What a minibinder needs from a Vibrionales helix-turn-helix protein

The surface this binder covers is mostly helical: a strip rich in leucine, bordered by charged and polar side chains, that runs out to the target's C-terminal end. The target is an HTH cro/C1-type domain-containing protein from Vibrionales, and the binder is a 93-residue minibinder that meets it mainly with helices 1 and 2.

Target sequence: MLMSQEPIVIALIERRKLGNWSQEKLAASAGMSLKTYQRIERGEADIKMSQYRSITRTLKVTDLDVVLDVVGASEAAAEDVAAASRLLTSEERMLLIKLILSVKKQK

Starting binder: SPEKERAKEFARSVLRFIERFKDSPQETLAEMFEAAADFAADADDEEAFEEVIESVRKYLGDKKAVEKLKKYLREKAKKNPAFKKILELLEKN

The predicted pose of the binder on its target:
């Protein structure tokens, strides 16, 4: 389960599917080979920050979108949320906490 | 600036999040709008202000929830004038 526990990558996969991007089209637009991209999606290669940035730019998703997806995942561990939140500045994390608490009150 | 553009995009992300949870209790929606306003204020961008208020008018109908948001904006406006602009837009109608 260690390879399948890259919640940031899971969030990117979901966003690719929501945008109707094939792996081939996304990889090309993000400036990497299809093979490289598929290895990232399958957990066979770690995603580099430069690859992450290219993918999010292509998908037109923000770091906040990705973090909110990770927070919303039913199997997300506190460590995974903390790791994803490093995409945010400290000010942004404070505002995110407010948003998360609003959602928790609802449940 | 890159920081302001980031804040504007984050405000939009929060507004899309609010739309997904639009059936939440009104007090909860008000708190989500407080977060959207915080990012819009960081952007200091009139378009971001208008987008937040447009969404408020669409989804925040309860008088108590609106007053909660106004109170938040008034408090924040004491230290950051961007919140005064947002509050003025909200009160314009």
């Amino acid at each position: 389960m260690l390879m399948s526990q890259e919640p940031i990558v899971i969030a990117l996969i979901e966003r690719r599917k929501l945008g109707n991007w094939s792996q081939e089209k996304l990889a090309a637009s993000a400036g990497m080979s299809l093979k490289t991209y598929q290895r990232i999606e399958r957990g066979e290669a770690d995603i580099k920050m430069s690859q992450y940035r290219s993918i999010t730019r292509t998908l037109k998703v923000t770091d906040l979108d990705v973090v909110l997806d990770v927070v919303g995942a039913s199997e997300a561990a506190a460590e995974d949320v903390a790791a994803a939140s490093r995409l945010l500045t400290s000010e942004e994390r404070m505002l995110l906490i407010k948003l998360i608490l609003s959602v928790k009150k609802q449940k | 600036s890159p920081e302001k553009e980031r804040a504007k995009e984050f405000a939009r992300s929060v507004l899309r999040f609010i739309e997904r949870f639009k059936d939440s209790p009104q007090e909860t929606l008000a708190e989500m709008f407080e977060a959207a306003a915080d990012f819009a204020a960081d952007a200091d961008d009139e378009e971001a202000f208008e987008e937040v208020i447009e969404s408020v008018r669409k989804y925040l109908g309860d008088k108590k929830a609106v007053e909660k948001l106004k109170k938040y904006l008034r408090e924040k406006a004491k230290k950051n004038p961007a919140f005064k602009k947002i509050l003025e837009l909200l009160e314009k109608n």

Every structure and binding outcome here comes from computation, and nothing has been measured. Each step edits the incumbent, the best design so far, and is judged against it. Edited positions always belong to the binder.

Step 1. Does R20->N weaken or strengthen the binder's association with the target? Result: it is predicted to weaken it greatly. In helix 1, the binder's R20 sits near the target's R15, another positive charge, while asparagine finds no lasting partner. Removing a repulsion would normally help, so the contacts don't explain this loss. The starting design remains the incumbent.

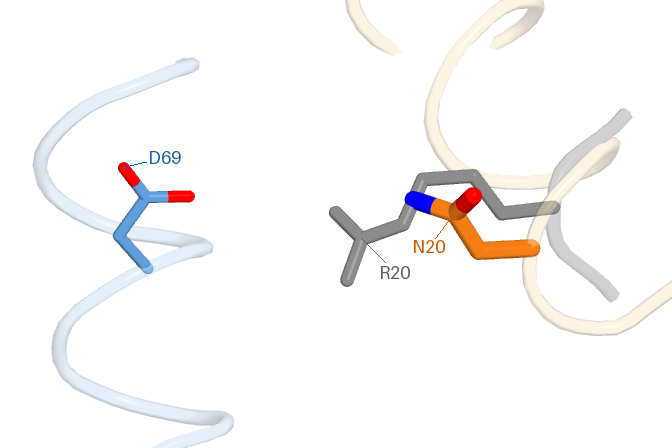
R20->N beside the target's D69, with the old side chain in gray, the new one in orange and the target in blue. In every panel, a dashed line is a polar contact in that particular model; the text goes by what most predictions agree on, which may be fewer bonds.

Step 2. Is the variant with R6->K and T28->I predicted to be the better binder? Result: no, predicted far worse. The binder's R6 forms salt bridges with the target's D63 and E92 and a hydrogen bond to its L87 backbone, while T28 in helix 2 rests against target S102. The variant cannot be placed reliably on the target. Lysine may be unable to reproduce arginine's network, but the blame can't be assigned to either edit, and both are dropped.

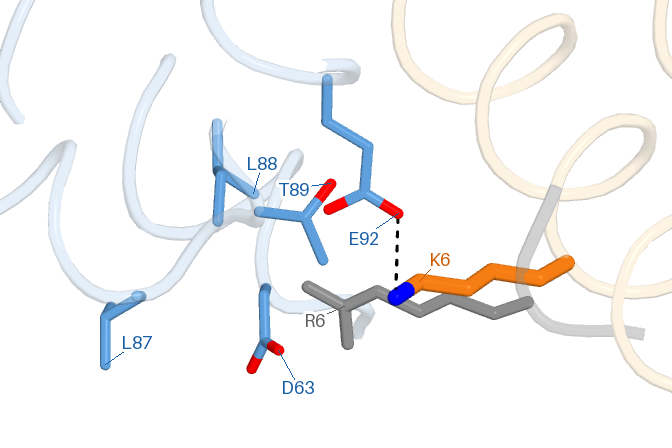
R6->K with the target's D63, L87, L88, T89 and E92.

Step 3. Is R16->K harmful or helpful? Result: neither, apparently, for predicted binding. The binder's R16 pairs with the target's D65, and lysine fails to hold that salt bridge despite sharing the charge. Binder E31 also loses its hydrogen bond to target S102. Both links seem dispensable here, and the incumbent stays.

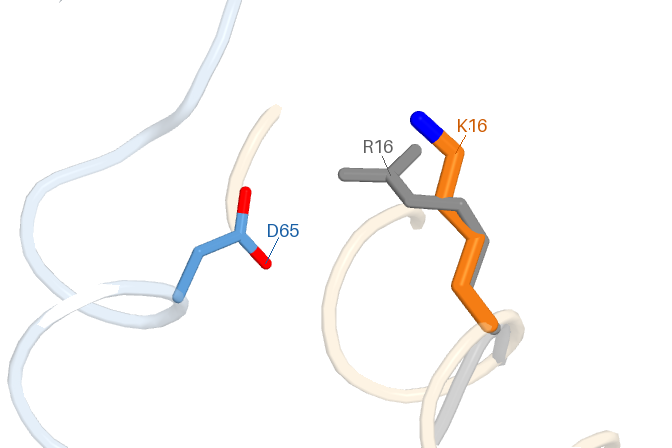
R16->K beside the target's D65.

Step 4. Does F39->I loosen or tighten the association? Result: it is predicted to loosen it. From helix 2, the binder's F39 reaches the target's L64, E92 and L95, whereas isoleucine keeps only L95. Packing shifts elsewhere too, with binder F10 trading target T62 and L88 for L95. The ring probably spans a gap that the shorter side chain cannot, and F39 stays.

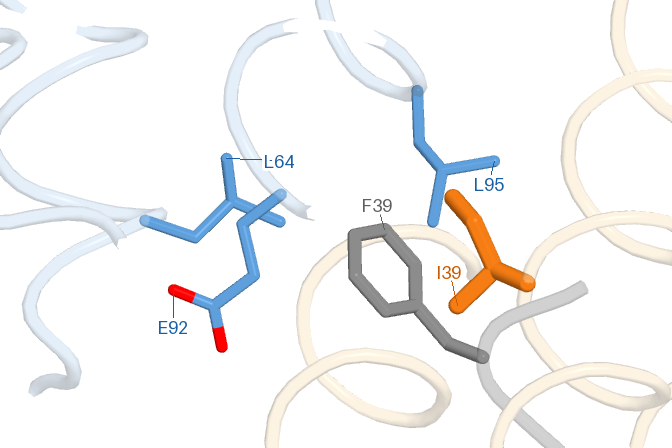
F39->I among the target's L64, E92 and L95.

Step 5. Do T28->Y and D42->M together make a better binder? Result: yes, predicted better. Where threonine touches the target's S102, tyrosine lies against its K105 and Q106. At the other end of helix 2, methionine removes a negative charge near target E91 and packs against that residue and L95. These gains plausibly outweigh the polar links to target K98 that binder D38 and Y72 lose. Neither edit is tested alone, so the credit belongs to the pair, which enters the incumbent.

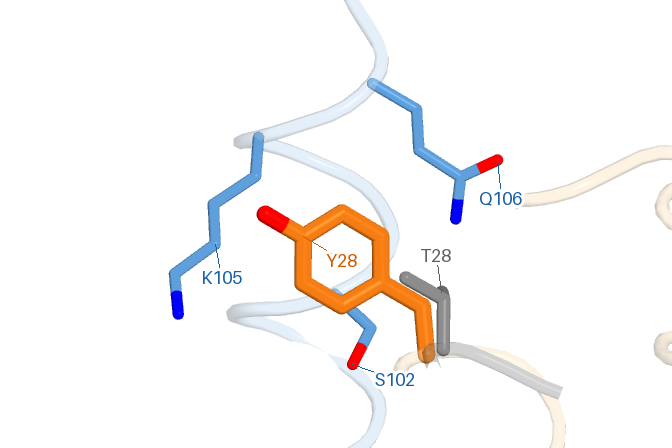
T28->Y with the target's S102, K105 and Q106.

Step 6. Does D38->L hurt or help? Result: it apparently hurts, with a large predicted loss. The binder's D38 lies against the target's L95, which might seem a natural neighbor for another leucine. Yet the variant has no dependable bound arrangement, leaving no new contacts to explain the drop. The incumbent keeps D38.

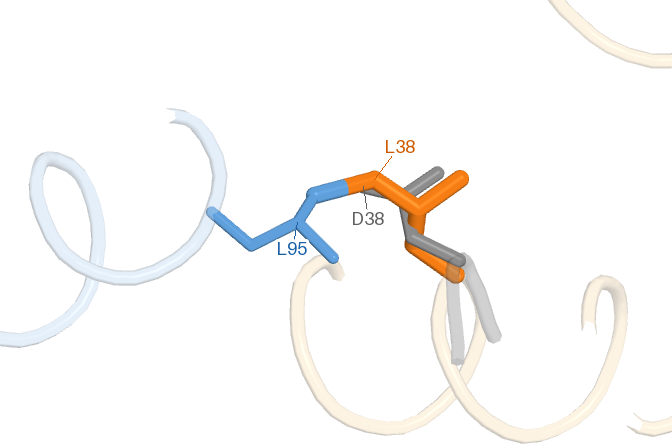
D38->L beside the target's L95.

Step 7. Does F10->M weaken or strengthen the association? Result: it strengthens the modelled association. In helix 1, the binder's F10 touches the target's T62, L64, L88 and E92, and methionine retains only L64 and E92. Farther away, though, binder F21 meets target V103, binder P25 meets target Q106, and binder E31 forms a salt bridge with target K105. A slimmer, flexible hydrophobic side chain may let the whole binder settle better. M10 is carried forward.

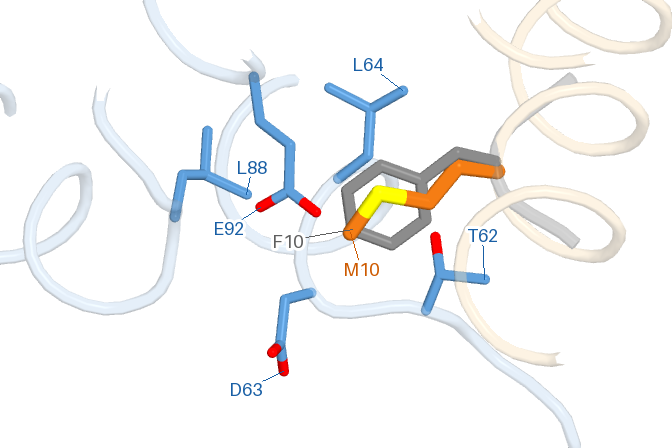
F10->M among the target's T62, D63, L64, L88 and E92.

Step 8. Is the M10->N variant expected to be the better binder? Result: no, predicted worse. Asparagine still touches the target's L64, but swaps packing against its E92 for a hydrogen bond. Burying an amide means stripping away its water, and the new bond probably fails to repay that cost in such a leucine-rich spot. The incumbent keeps M10.

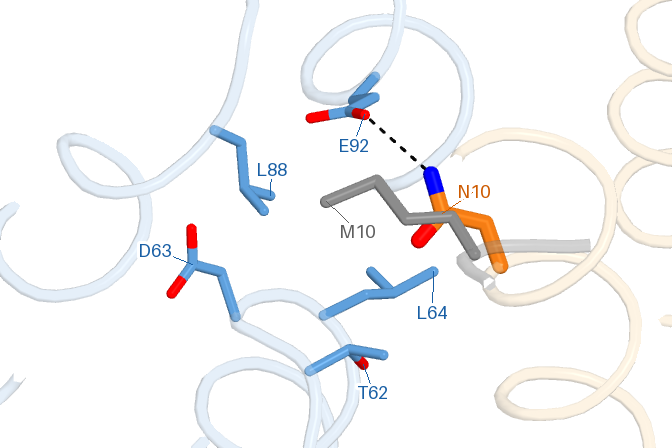
M10->N with the target's T62, D63, L64, L88 and E92.

Step 9. Is M32->F harmful or helpful? Result: very harmful, going by the prediction. The binder's M32, in helix 2, sits against the target's L99 and S102, and phenylalanine keeps both while adding V103. Elsewhere, the binder's M10, E31 and F39 lose hold of the target's E92, K105 and L64, respectively. The rigid ring may gain its local contact by levering other parts of the interface apart. M32 stays.

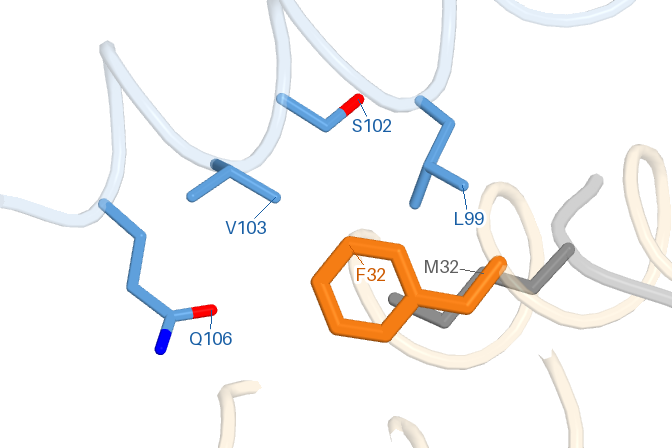
M32->F with the target's L99, S102, V103 and Q106.

Step 10. Does F39->V make the association weaker or stronger? Result: much weaker, as computed. The incumbent's F39 links the target's L64, E92 and L95, and with valine there is no trustworthy placement of the binder. Together with isoleucine in step 4, this suggests that the site needs reach as well as hydrophobicity. The edit is dropped.

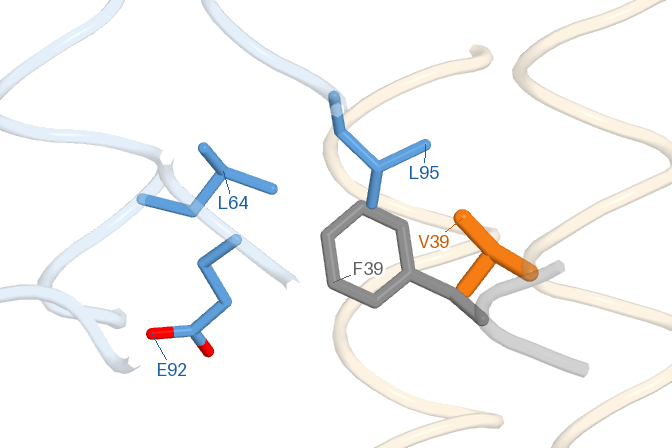
F39->V among the target's L64, E92 and L95.

Step 11. Is the A35->V variant the better binder here? Result: yes, predicted better. In the middle of helix 2, the binder's A35 reaches only the target's L99. Valine extends that contact to L95 and K98, and its extra methyl groups likely fill space that alanine leaves open. Binder M10 also gains packing with target T62, as does binder E34 with target K98, though binder E31 loses a hydrogen bond to target S102. V35 joins the incumbent.

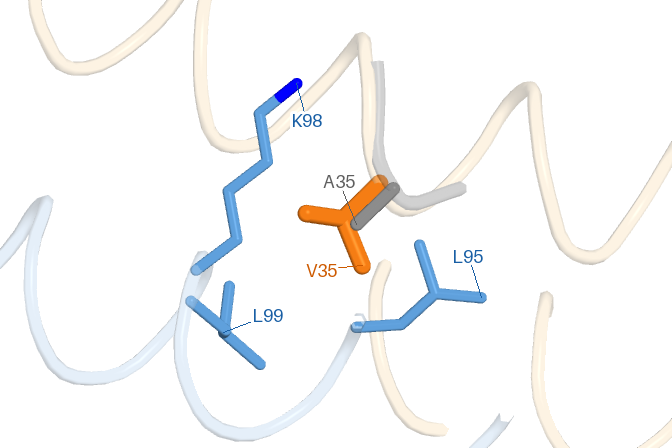
A35->V beside the target's L95, K98 and L99.

Step 12. Is combining M32->V with E34->Q harmful or helpful? Result: apparently harmful, by a wide predicted margin. Valine holds on to the target's L99 but gives up S102. Glutamine still lies against target K98, with a hydrogen bond replacing glutamate's salt bridge. Lost reach, lost charge or both could be responsible, and this step alone cannot separate them. Neither edit is kept.

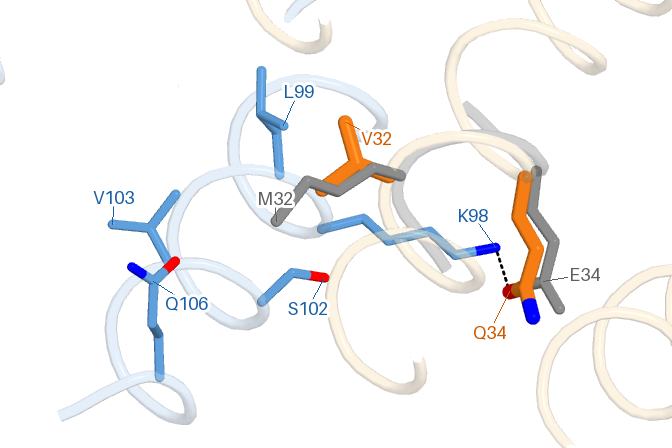
M32->V and E34->Q with the target's K98, L99, S102, V103 and Q106.

Step 13. Does M10->R weaken or strengthen the binder's hold? Result: it is expected to weaken it sharply. Methionine nestles among the target's T62, L64 and E92, while the arginine variant yields no convincing complex. The target's acidic D63 and E92 are nearby, but as with asparagine, the site appears to prefer a nonpolar occupant. M10 remains.

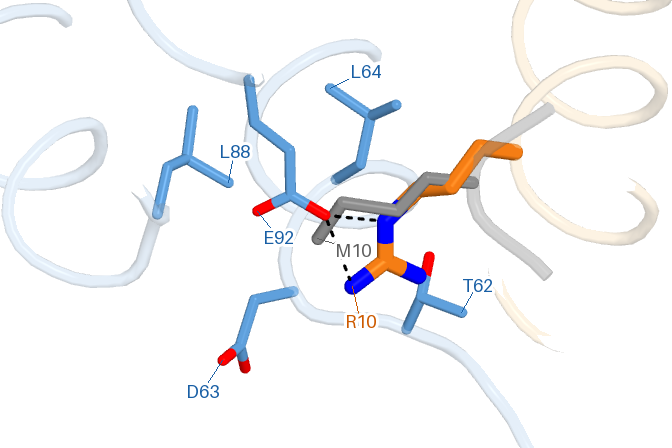
M10->R among the target's T62, D63, L64, L88 and E92.

Step 14. Does M32->V on its own give a better binder? Result: no, predicted far worse. Valine again keeps the target's L99 and loses S102, and the binder's M10, V14 and P25 part from target T62, L99 and Q106, respectively. This edit is thus enough for a large loss without E34->Q, whose own effect remains unknown. With phenylalanine also faring badly, position 32 seems to need methionine's long, pliable shape, and the incumbent retains it.

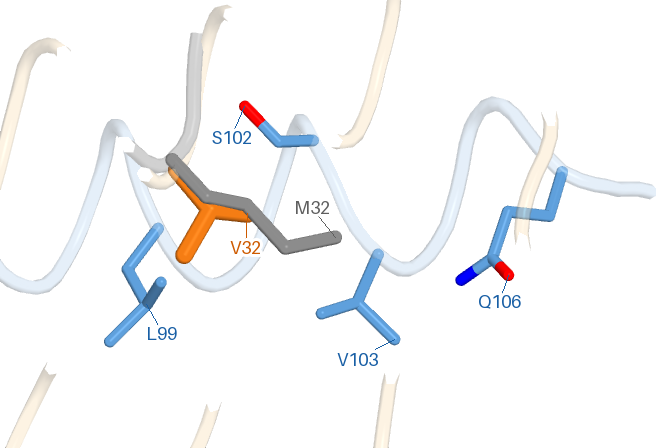
M32->V with the target's L99, S102, V103 and Q106.

Step 15. Does S24->D do harm or good? Result: neither, apparently, as predicted binding is about the same. In the loop between helices 1 and 2, the binder's S24 hydrogen-bonds to the target's Q106. Aspartate makes no persistent contact, but binder E31 regains its bond to target S102, and binder M32 reaches target V103. The loop's bond may be minor, or these gains may offset it. The incumbent is unchanged.

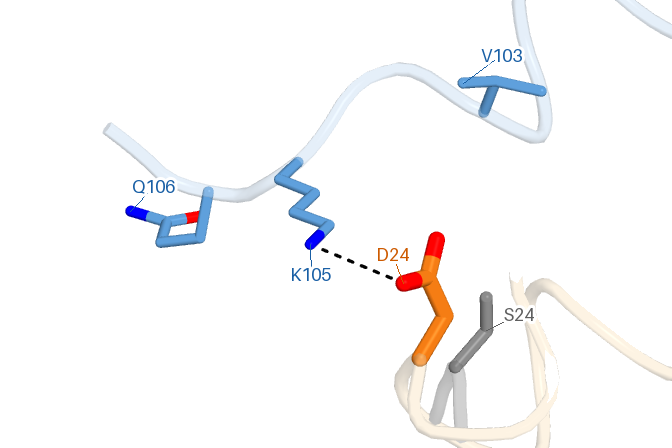
S24->D near the target's V103, K105 and Q106.

Step 16. Does E9->Q weaken or strengthen the association? Result: it is predicted to do neither. The binder's E9 only grazes the target's T62, and glutamine does the same. Charge probably matters little at this fringe of the interface, and E9 stays.

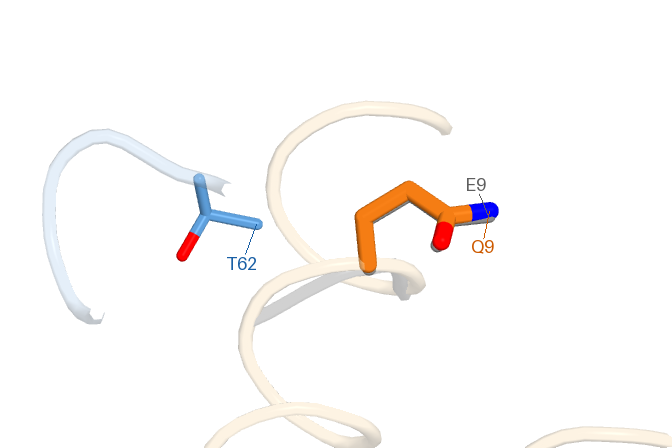
E9->Q beside the target's T62.

Step 17. Is the S24->Q variant predicted to be the better binder? Result: no, predicted comparable. Glutamine exchanges serine's hydrogen bond to the target's Q106 for bonds to the backbone of its S102 and K104. The binder's P25 and Y28 shift their packing onto target K104 as well. This end of the interface seems to allow alternative arrangements of similar worth, and the incumbent keeps S24.

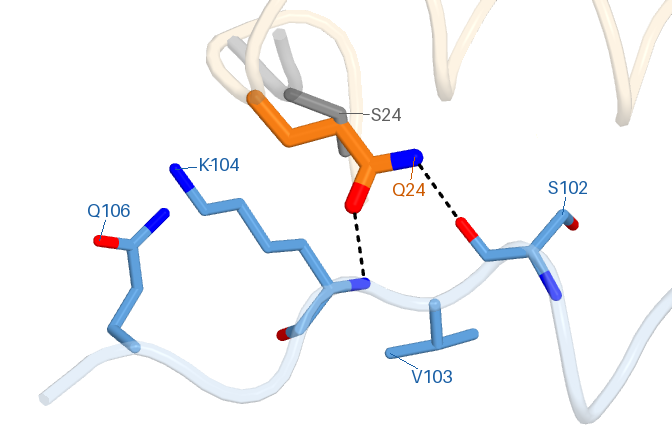
S24->Q with the target's S102, V103, K104 and Q106.

The best design overall is the incumbent from step 11, carrying F10->M, T28->Y, A35->V and D42->M. It is predicted to be a far better binder than the start, and its interface is modelled with confidence.

Final binder: SPEKERAKEMARSVLRFIERFKDSPQEYLAEMFEVAADFAAMADDEEAFEEVIESVRKYLGDKKAVEKLKKYLREKAKKNPAFKKILELLEKN

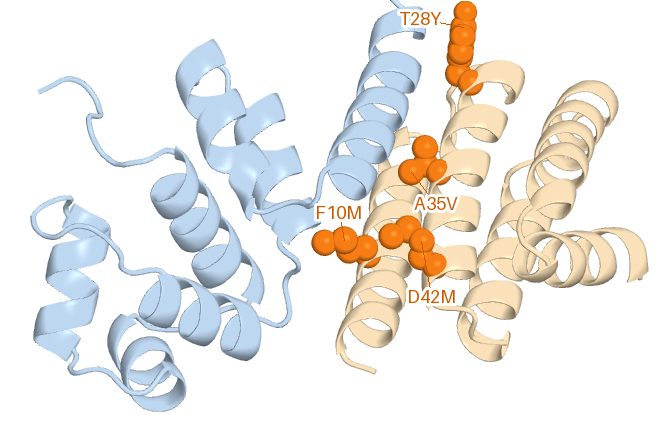
The final complex, with the target in pale blue, the binder in pale orange and the side chains that differ from the start as orange spheres.

So what does this target want? The predictions favor a hydrophobic face closely fitted to the target's L64, L95 and L99. On the binder, that means flexible methionines at 10 and 32, valine over alanine at 35, and the reach of phenylalanine at 39. They also favor Y28 and M42 as a pair, extending the packing at both ends of helix 2. The binder's V14, F17 and F21 add to this face, though no step tests them.

Around that core, the predictions favor keeping the binder's R20 and D38, for reasons the contacts don't reveal. Its R6 and E34 form salt bridges that look worth preserving, but neither is edited alone. Binder positions 9, 16 and 24 tolerate the polar replacements tried.

The changes to avoid, by these predictions, are a polar or charged side chain at binder position 10, a short branched one at 32 or 39, and an aromatic ring at 32. A side chain that touches more of the target can still fare worse, so each edit is best judged by its effect on the whole interface.